The target is a bacterial multidrug transporter.

Target sequence: MISERDWKLFRKRLPEWQERHMQALLDEYVAIIAGDGNPSTKFWKLEGRLKKDVRHVGVQAEMSRSRMDLNLLCLLREKAITTSDLDGFSDELKTYLADLQK

Starting minibinder sequence: STKETGLRNVKEVRRLVKKNRKSGGKRASAEVMRALSQLMFSLILKYENLDDVLDAFFAVDADPDAKPSDVEAVLDMLEKLLNAQ

Predicted starting complex, target first:
Amino acid sequence: MISERDWKLFRKRLPEWQERHMQALLDEYVAIIAGDGNPSTKFWKLEGRLKKDVRHVGVQAEMSRSRMDLNLLCLLREKAITTSDLDGFSDELKTYLADLQK
Amino acid sequence: STKETGLRNVKEVRRLVKKNRKSGGKRASAEVMRALSQLMFSLILKYENLDDVLDAFFAVDADPDAKPSDVEAVLDMLEKLLNAQ
């Protein structure tokens, strides 16, 4: 059961996390553009990354209470957040997510 | 191991799908969907190459009319991935 406190905190944090994640992705894209290699190689590498990255929860704006656990797991998988970003969430939720990492 | 536990859990969810079909259910039962979700959640942080399986799972999870065969398609993809580890 998702607590009201955890849901309220998630709704507050998700836009901030998404902006941070998209900035990190943009920094990686700049590195691709500025890096070594033929223009065609860099062009198709960038296209491949965008195609993959657009599917991230950290990029897509979905505010779903019923999928909050799933969305947190996806954010962790995508490296859009770390466990330290979960400070303030309930101990129950943090323990649940930690157990799934074992 | 994570792979061995994953494959064992795939077999268990397949068993629940067979039970669902034997009961005459046209839709994936709540029991089946819960088991599939628990299986996916247990693996989501452990394999970098799960993206296609996750996409298929999201589609089934979002569909109120998902069929037992849709669940089996996700299980087939997951089993193939786990065996390739």

All structures and all changes in binding described here are computed predictions, not measurements.

## Variant 1: Leu45

When introduced into the starting binder, phenylalanine in place of Leu45 impairs predicted binding. The leucine sits in a loop and rests against target Leu73, Leu76, Arg77 and Gln101. The variant cannot be placed reliably on the target, so a poor fit of the rigid ring is only an inference. The starting design remains the baseline.

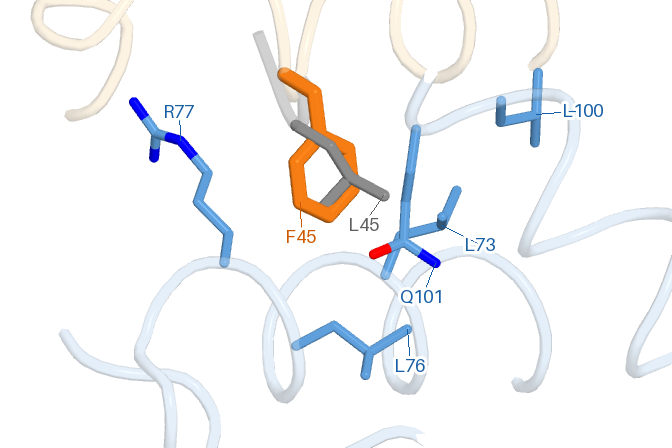
Phenylalanine (orange) in place of Leu45 (gray), with target Leu73, Leu76, Arg77, Leu100 and Gln101 (blue). In every panel, a dashed line is a polar contact in that particular model; some don't hold up in repeat predictions, and the text doesn't count them.

## Variant 2: Ile44

With lysine in place of binder Ile44, predicted affinity turns out far lower. In helix 2, Ile44 lies against target Leu73 and makes a backbone hydrogen bond to Arg77. No dependable complex is obtained with lysine, whose charge is probably costly to bury beside a leucine. The swap is dropped.

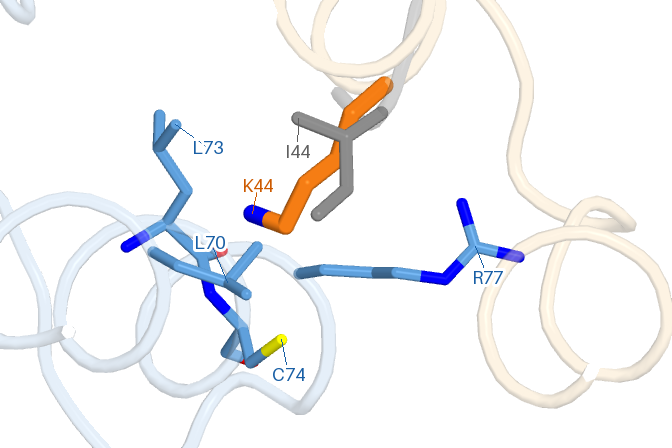
Lysine in place of Ile44, overlaid on the baseline pose, with target Leu70, Leu73, Cys74 and Arg77.

## Variant 3: Leu50

Introduced into the binder, tyrosine in place of Leu50 gives a computed affinity that is compromised. This helix 3 leucine only grazes target Arg77, and the variant's binding mode is uncertain, so the contacts do not explain the loss. Leu50 stays.

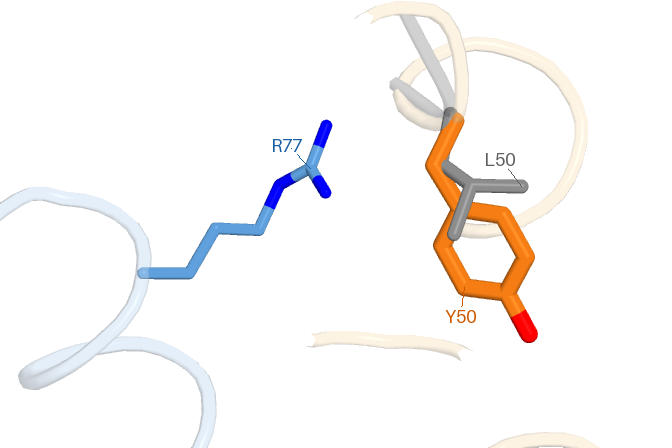
Tyrosine in place of Leu50, with target Arg77.

## Variant 4: Tyr47

Valine in place of binder Tyr47, when compared with the baseline, produces far tighter predicted binding. Either loop residue makes a backbone hydrogen bond to target Arg77. Around that arginine, binder Ile44 and Leu50 gain packing contacts, while Leu54 loses its contact and Glu48 its backbone hydrogen bond. The smaller, branched valine may act indirectly, letting the loop and its flanking helices settle differently. This variant becomes the baseline.

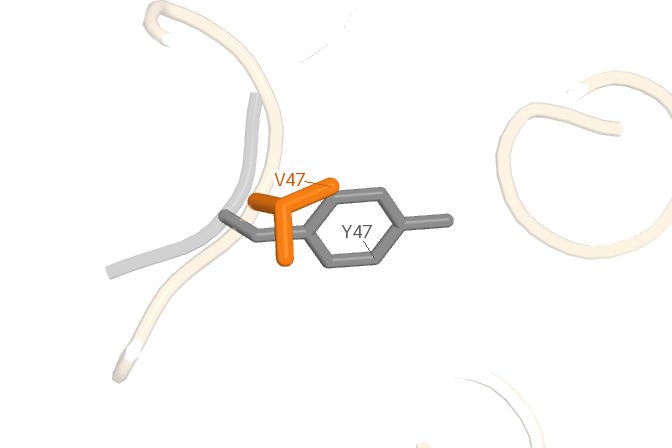
Valine in place of Tyr47, with no target residue near enough to be drawn.

## Variant 5: Ile44 and Asp55

When introduced together into the binder, tryptophan in place of Ile44 and leucine in place of Asp55 severely impair predicted binding. Ile44 now contacts target Leu73 and Arg77, and Asp55 in helix 3 forms a salt bridge with target Arg55. The variant has no reliable docked structure. Crowding by the indole, loss of the charge pair or both could be responsible, and neither swap is kept.

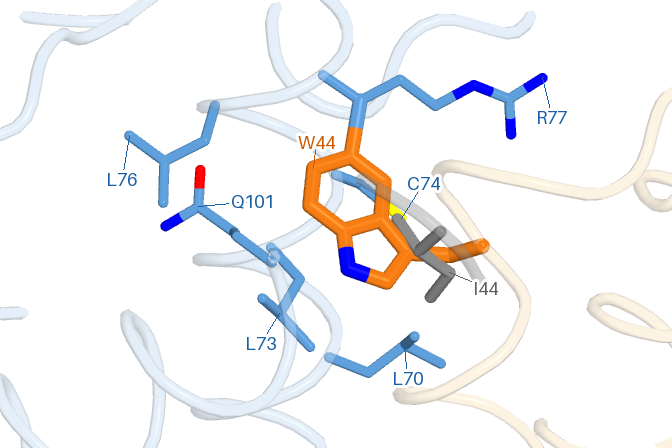
Tryptophan in place of Ile44, with target Leu70, Leu73, Cys74, Leu76, Arg77 and Gln101.

## Variant 6: Ala62

With lysine in place of binder Ala62, modelled affinity turns out higher. The alanine in helix 3 scarcely reaches target Arg67, whereas lysine lies against it, and binder Asp61 gains a backbone hydrogen bond to the same arginine. Since lysine and arginine are both positive, the benefit plausibly comes from contact along the longer side chain and the added hydrogen bond. Lys62 joins Val47 in the baseline.

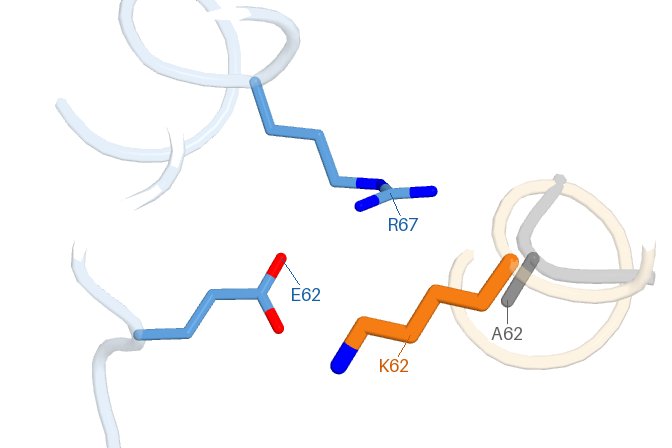
Lysine in place of binder Ala62, with target Glu62 and Arg67.

## Variant 7: Asp61

Introduced into the binder, asparagine in place of Asp61 gives a predicted affinity that is essentially conserved. The helix 3 aspartate holds target Arg67 through a salt bridge and a backbone hydrogen bond, while the neutral asparagine simply rests against it. These polar contacts may add little net stability, as is common where water competes for them. The baseline keeps Asp61.

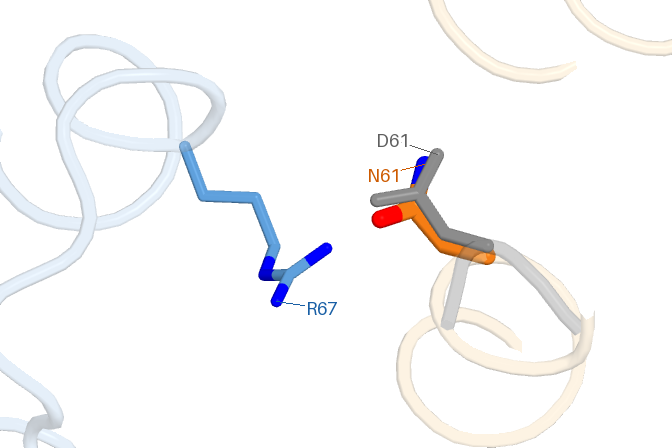
Asparagine in place of Asp61, with target Arg67.

## Variant 8: Phe41 and Leu45

Glutamine in place of binder Phe41 and asparagine in place of Leu45 produce far looser predicted binding than the baseline. Phe41 in helix 2 covers target Leu70 and Leu73. Glutamine keeps both contacts, adds target Asp69 and hydrogen bonds to Tyr96. Asparagine retains target Gln101 and hydrogen bonds to the Leu100 backbone, but gives up Leu73, Leu76 and Arg77.

Binder Ser37 and Phe57 gain contact with target Arg67, and binder Met40 with target Leu70. However, the hydrogen bonds from binder Ile44 and Val47 to target Arg77 disappear, as does that from binder Lys46 to target Lys102. The new contacts apparently cannot make up for a loosened loop, although neither swap is isolated. Both are dropped.

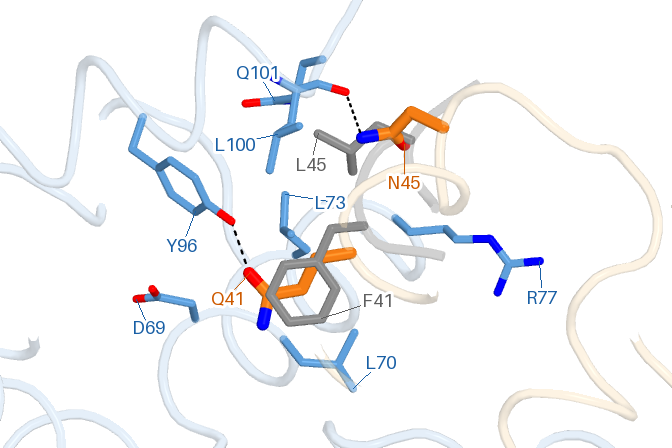
Glutamine in place of Phe41 and asparagine in place of Leu45, with target residues including Leu70, Leu73, Arg77, Tyr96 and Leu100.

## Variant 9: Phe41 and Leu50

When introduced into the binder, tyrosine in place of Phe41 and lysine in place of Leu50 greatly impair computed binding. In the baseline, Phe41 meets target Leu70 and Leu73, and Leu50 meets target Arg77. The variant's placement is unresolved. A hydroxyl near the leucines or a positive charge near the arginine could be unfavorable, but the effects cannot be separated. The baseline stands.

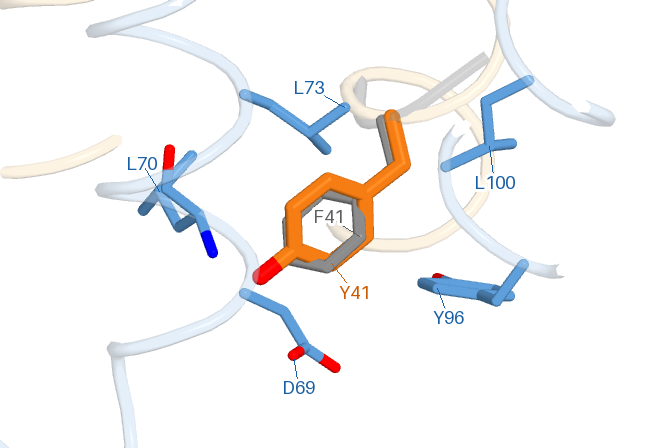
Tyrosine in place of Phe41, overlaid on the baseline pose, with target Asp69, Leu70, Leu73, Tyr96 and Leu100.

## Variant 10: Phe41 and Leu50

With leucine in place of binder Phe41 and phenylalanine in place of Leu50, predicted affinity turns out much lower. The new leucine keeps target Leu70 and Leu73 and adds Asp69 and Leu100, but the new phenylalanine only brushes target Arg77. Binder Met40 gains target Leu70, while binder Leu45 loses target Leu76 and binder Lys62 loses target Arg67. Both swaps are hydrophobic, which suggests a problem of shape. Neither is retained.

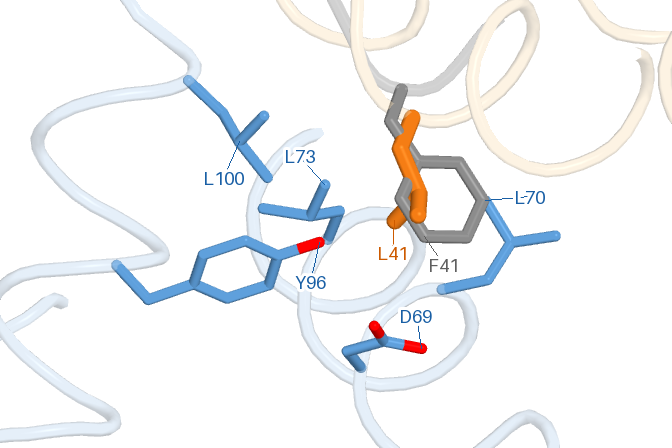
Leucine in place of Phe41, with target Asp69, Leu70, Leu73, Tyr96 and Leu100.

## Variant 11: Phe41 and Lys62

Introduced into the binder, leucine in place of Phe41 and tryptophan in place of Lys62 give a modelled affinity that is badly compromised. The leucine again adds target Asp69 to Leu70 and Leu73. Tryptophan leans on target Glu62 instead of Arg67, and binder Asp61 loses its backbone hydrogen bond to that arginine. Undoing the contacts that came with Lys62 may contribute. The pair is dropped.

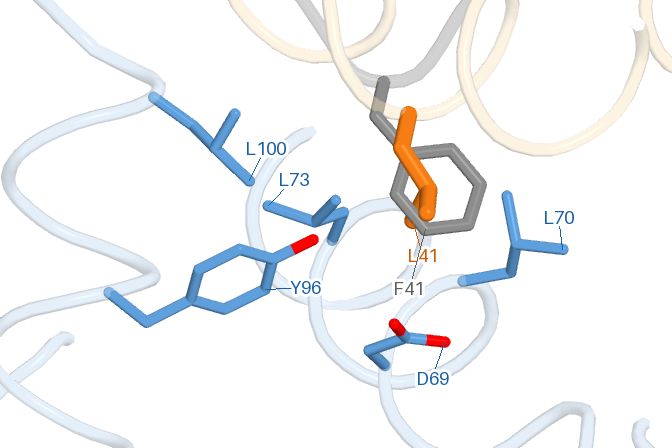
Leucine in place of Phe41, with target Asp69, Leu70, Leu73, Tyr96 and Leu100.

## Variant 12: Phe41

Leucine in place of binder Phe41, on its own, produces looser predicted binding than the baseline. It touches target Leu70 and Leu73, as the ring does, plus Asp69, so no lost contact accounts for the result. The decline is smaller than in variants 10 and 11, suggesting that their second swaps carry an additional cost. The baseline is unchanged.

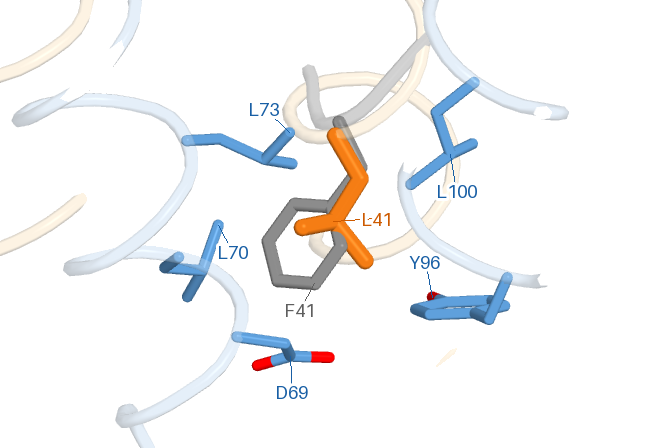
Leucine in place of Phe41, with target Asp69, Leu70, Leu73, Tyr96 and Leu100.

## Variant 13: Asp51

When introduced into the binder, tryptophan in place of Asp51 strongly impairs predicted binding. In the baseline, this helix 3 aspartate lies just within reach of target Lys52, Arg55 and Arg77. The variant yields no trustworthy complex, but a small acidic residue presumably suits these basic surroundings better than a bulky neutral ring. Asp51 stays.

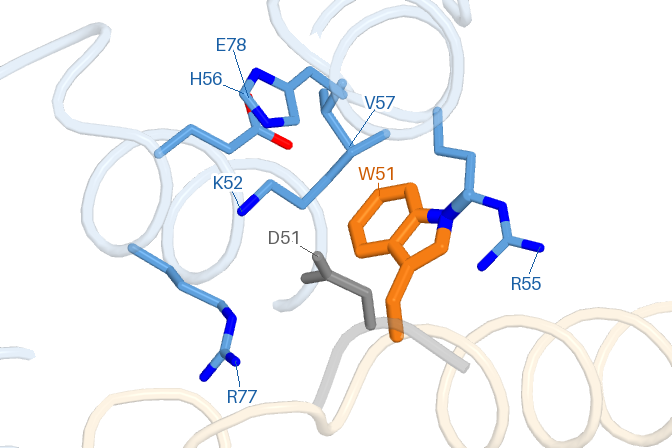
Tryptophan in place of Asp51, with target Lys52, Arg55, His56, Val57, Arg77 and Glu78.

## Variant 14: Phe41 and Leu54

With serine in place of binder Phe41 and tyrosine in place of Leu54, computed affinity turns out far lower. Phe41 contacts target Leu70 and Leu73, while Leu54 in helix 3 contacts target Cys74. How the variant would sit is unclear. Serine may leave nonpolar surface uncovered, or tyrosine may crowd the cysteine. Neither swap is carried forward.

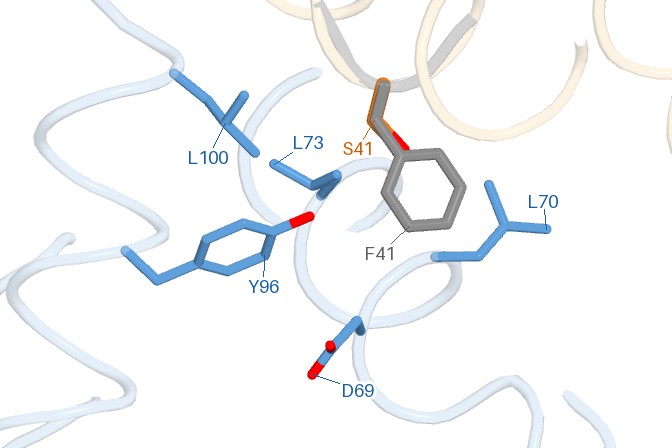
Serine in place of Phe41, overlaid on the baseline pose, with target Asp69, Leu70, Leu73, Tyr96 and Leu100.

## Variant 15: Phe58

Introduced into the binder, tyrosine in place of Phe58 gives a predicted affinity that is roughly conserved. The helix 3 phenylalanine nestles against target Val57, Leu70 and Cys74. Tyrosine trades target Val57 for Arg67 and hydrogen bonds to Asn71, while binder Asp61 loses its backbone hydrogen bond to target Arg67. Gains and losses seem to cancel, and the swap is not adopted.

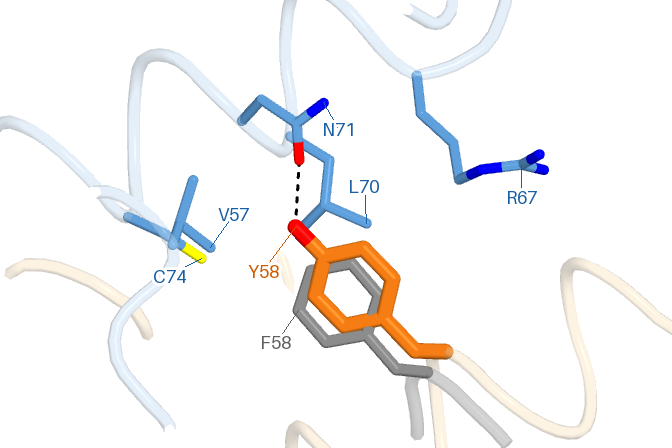
Tyrosine in place of Phe58, with target Val57, Arg67, Leu70, Asn71 and Cys74.

## Variant 16: Ser42

Glutamine in place of binder Ser42, when compared with the baseline, produces about equivalent modelled binding. Both residues make only glancing contact with target Leu100, so this helix 2 position probably lies at the rim of the interface. Ser42 stays.

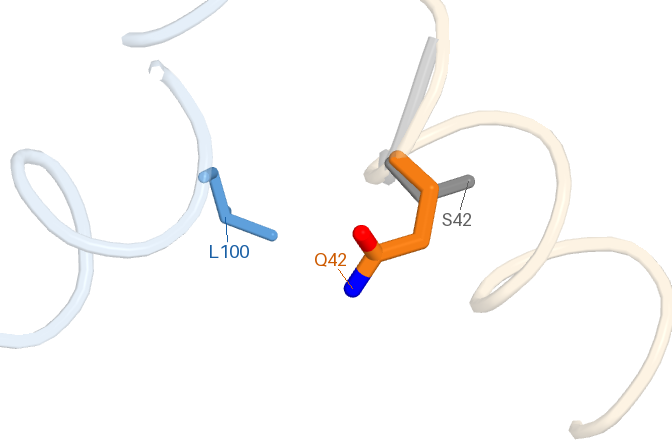
Glutamine in place of Ser42, with target Leu100.

## Variant 17: Phe41 and Phe58

When introduced together into the binder, alanine in place of Phe41 and lysine in place of Phe58 improve predicted binding. Alanine gives up the ring's packing against target Leu70 and Leu73, only skimming Leu73, Tyr96 and Leu100. Lysine leaves target Val57, Leu70 and Cys74 to lie against Arg67. Binder Asp51 gains a hydrogen bond to target His56, while binder Asp61 loses its backbone hydrogen bond to target Arg67.

These contacts do not readily explain the gain. Removing both rings may let the helices seat differently, but neither swap can be credited alone. Both are kept.

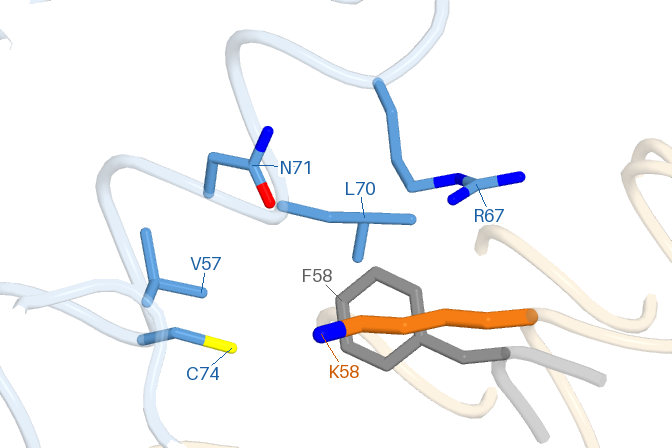
Lysine in place of Phe58, with target Val57, Arg67, Leu70, Asn71 and Cys74.

## Final design and target preferences

Variant 17 is the best design overall, with far better predicted binding than the start. It carries Ala41, Val47, Lys58 and Lys62, and its interface is modelled with confidence.

Final sequence: STKETGLRNVKEVRRLVKKNRKSGGKRASAEVMRALSQLMASLILKVENLDDVLDAFKAVDKDPDAKPSDVEAVLDMLEKLLNAQ

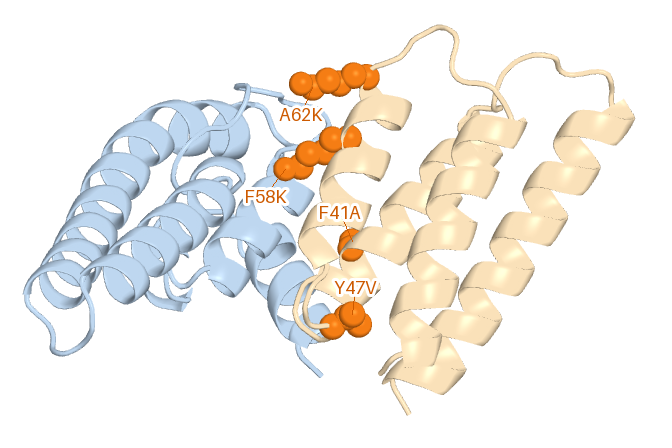
The whole final complex, with the target pale blue, the binder pale orange and side chains that differ from the start as orange spheres.

The predictions favor a hydrophobic center over target Leu70, Leu73, Cys74 and Leu76. The binder supplies it through aliphatic Ile44, Leu45 and Leu54, with Phe57 resting on target Leu70. Next to this center, binder Ile44 and Val47 make backbone hydrogen bonds to target Arg77, and binder Lys46 bonds to the backbone of target Lys102. Compact valine is strongly preferred to tyrosine at position 47.

Along helix 3, the predictions favor charged side chains. Binder Asp52 and Asp55 form salt bridges with target Arg55, and binder Asp51 hydrogen bonds to target Arg55 and His56. Binder Lys58 and Asp61 engage target Arg67, although asparagine is tolerated at position 61 where tested. In the final complex, binder Lys62 pairs with target Glu62.

The single swaps to avoid are lysine at binder position 44 and aromatic residues such as those tried at 45, 50 and 51. Tryptophan at 44 or 62, asparagine at 45, lysine at 50, tyrosine at 54 and leucine at 55 are disfavored too, but are tested only in pairs. Position 41 appears to depend on context: leucine is predicted to bind less well than phenylalanine while Phe58 is present, yet alanine at 41 together with lysine at 58 is favored over the two rings.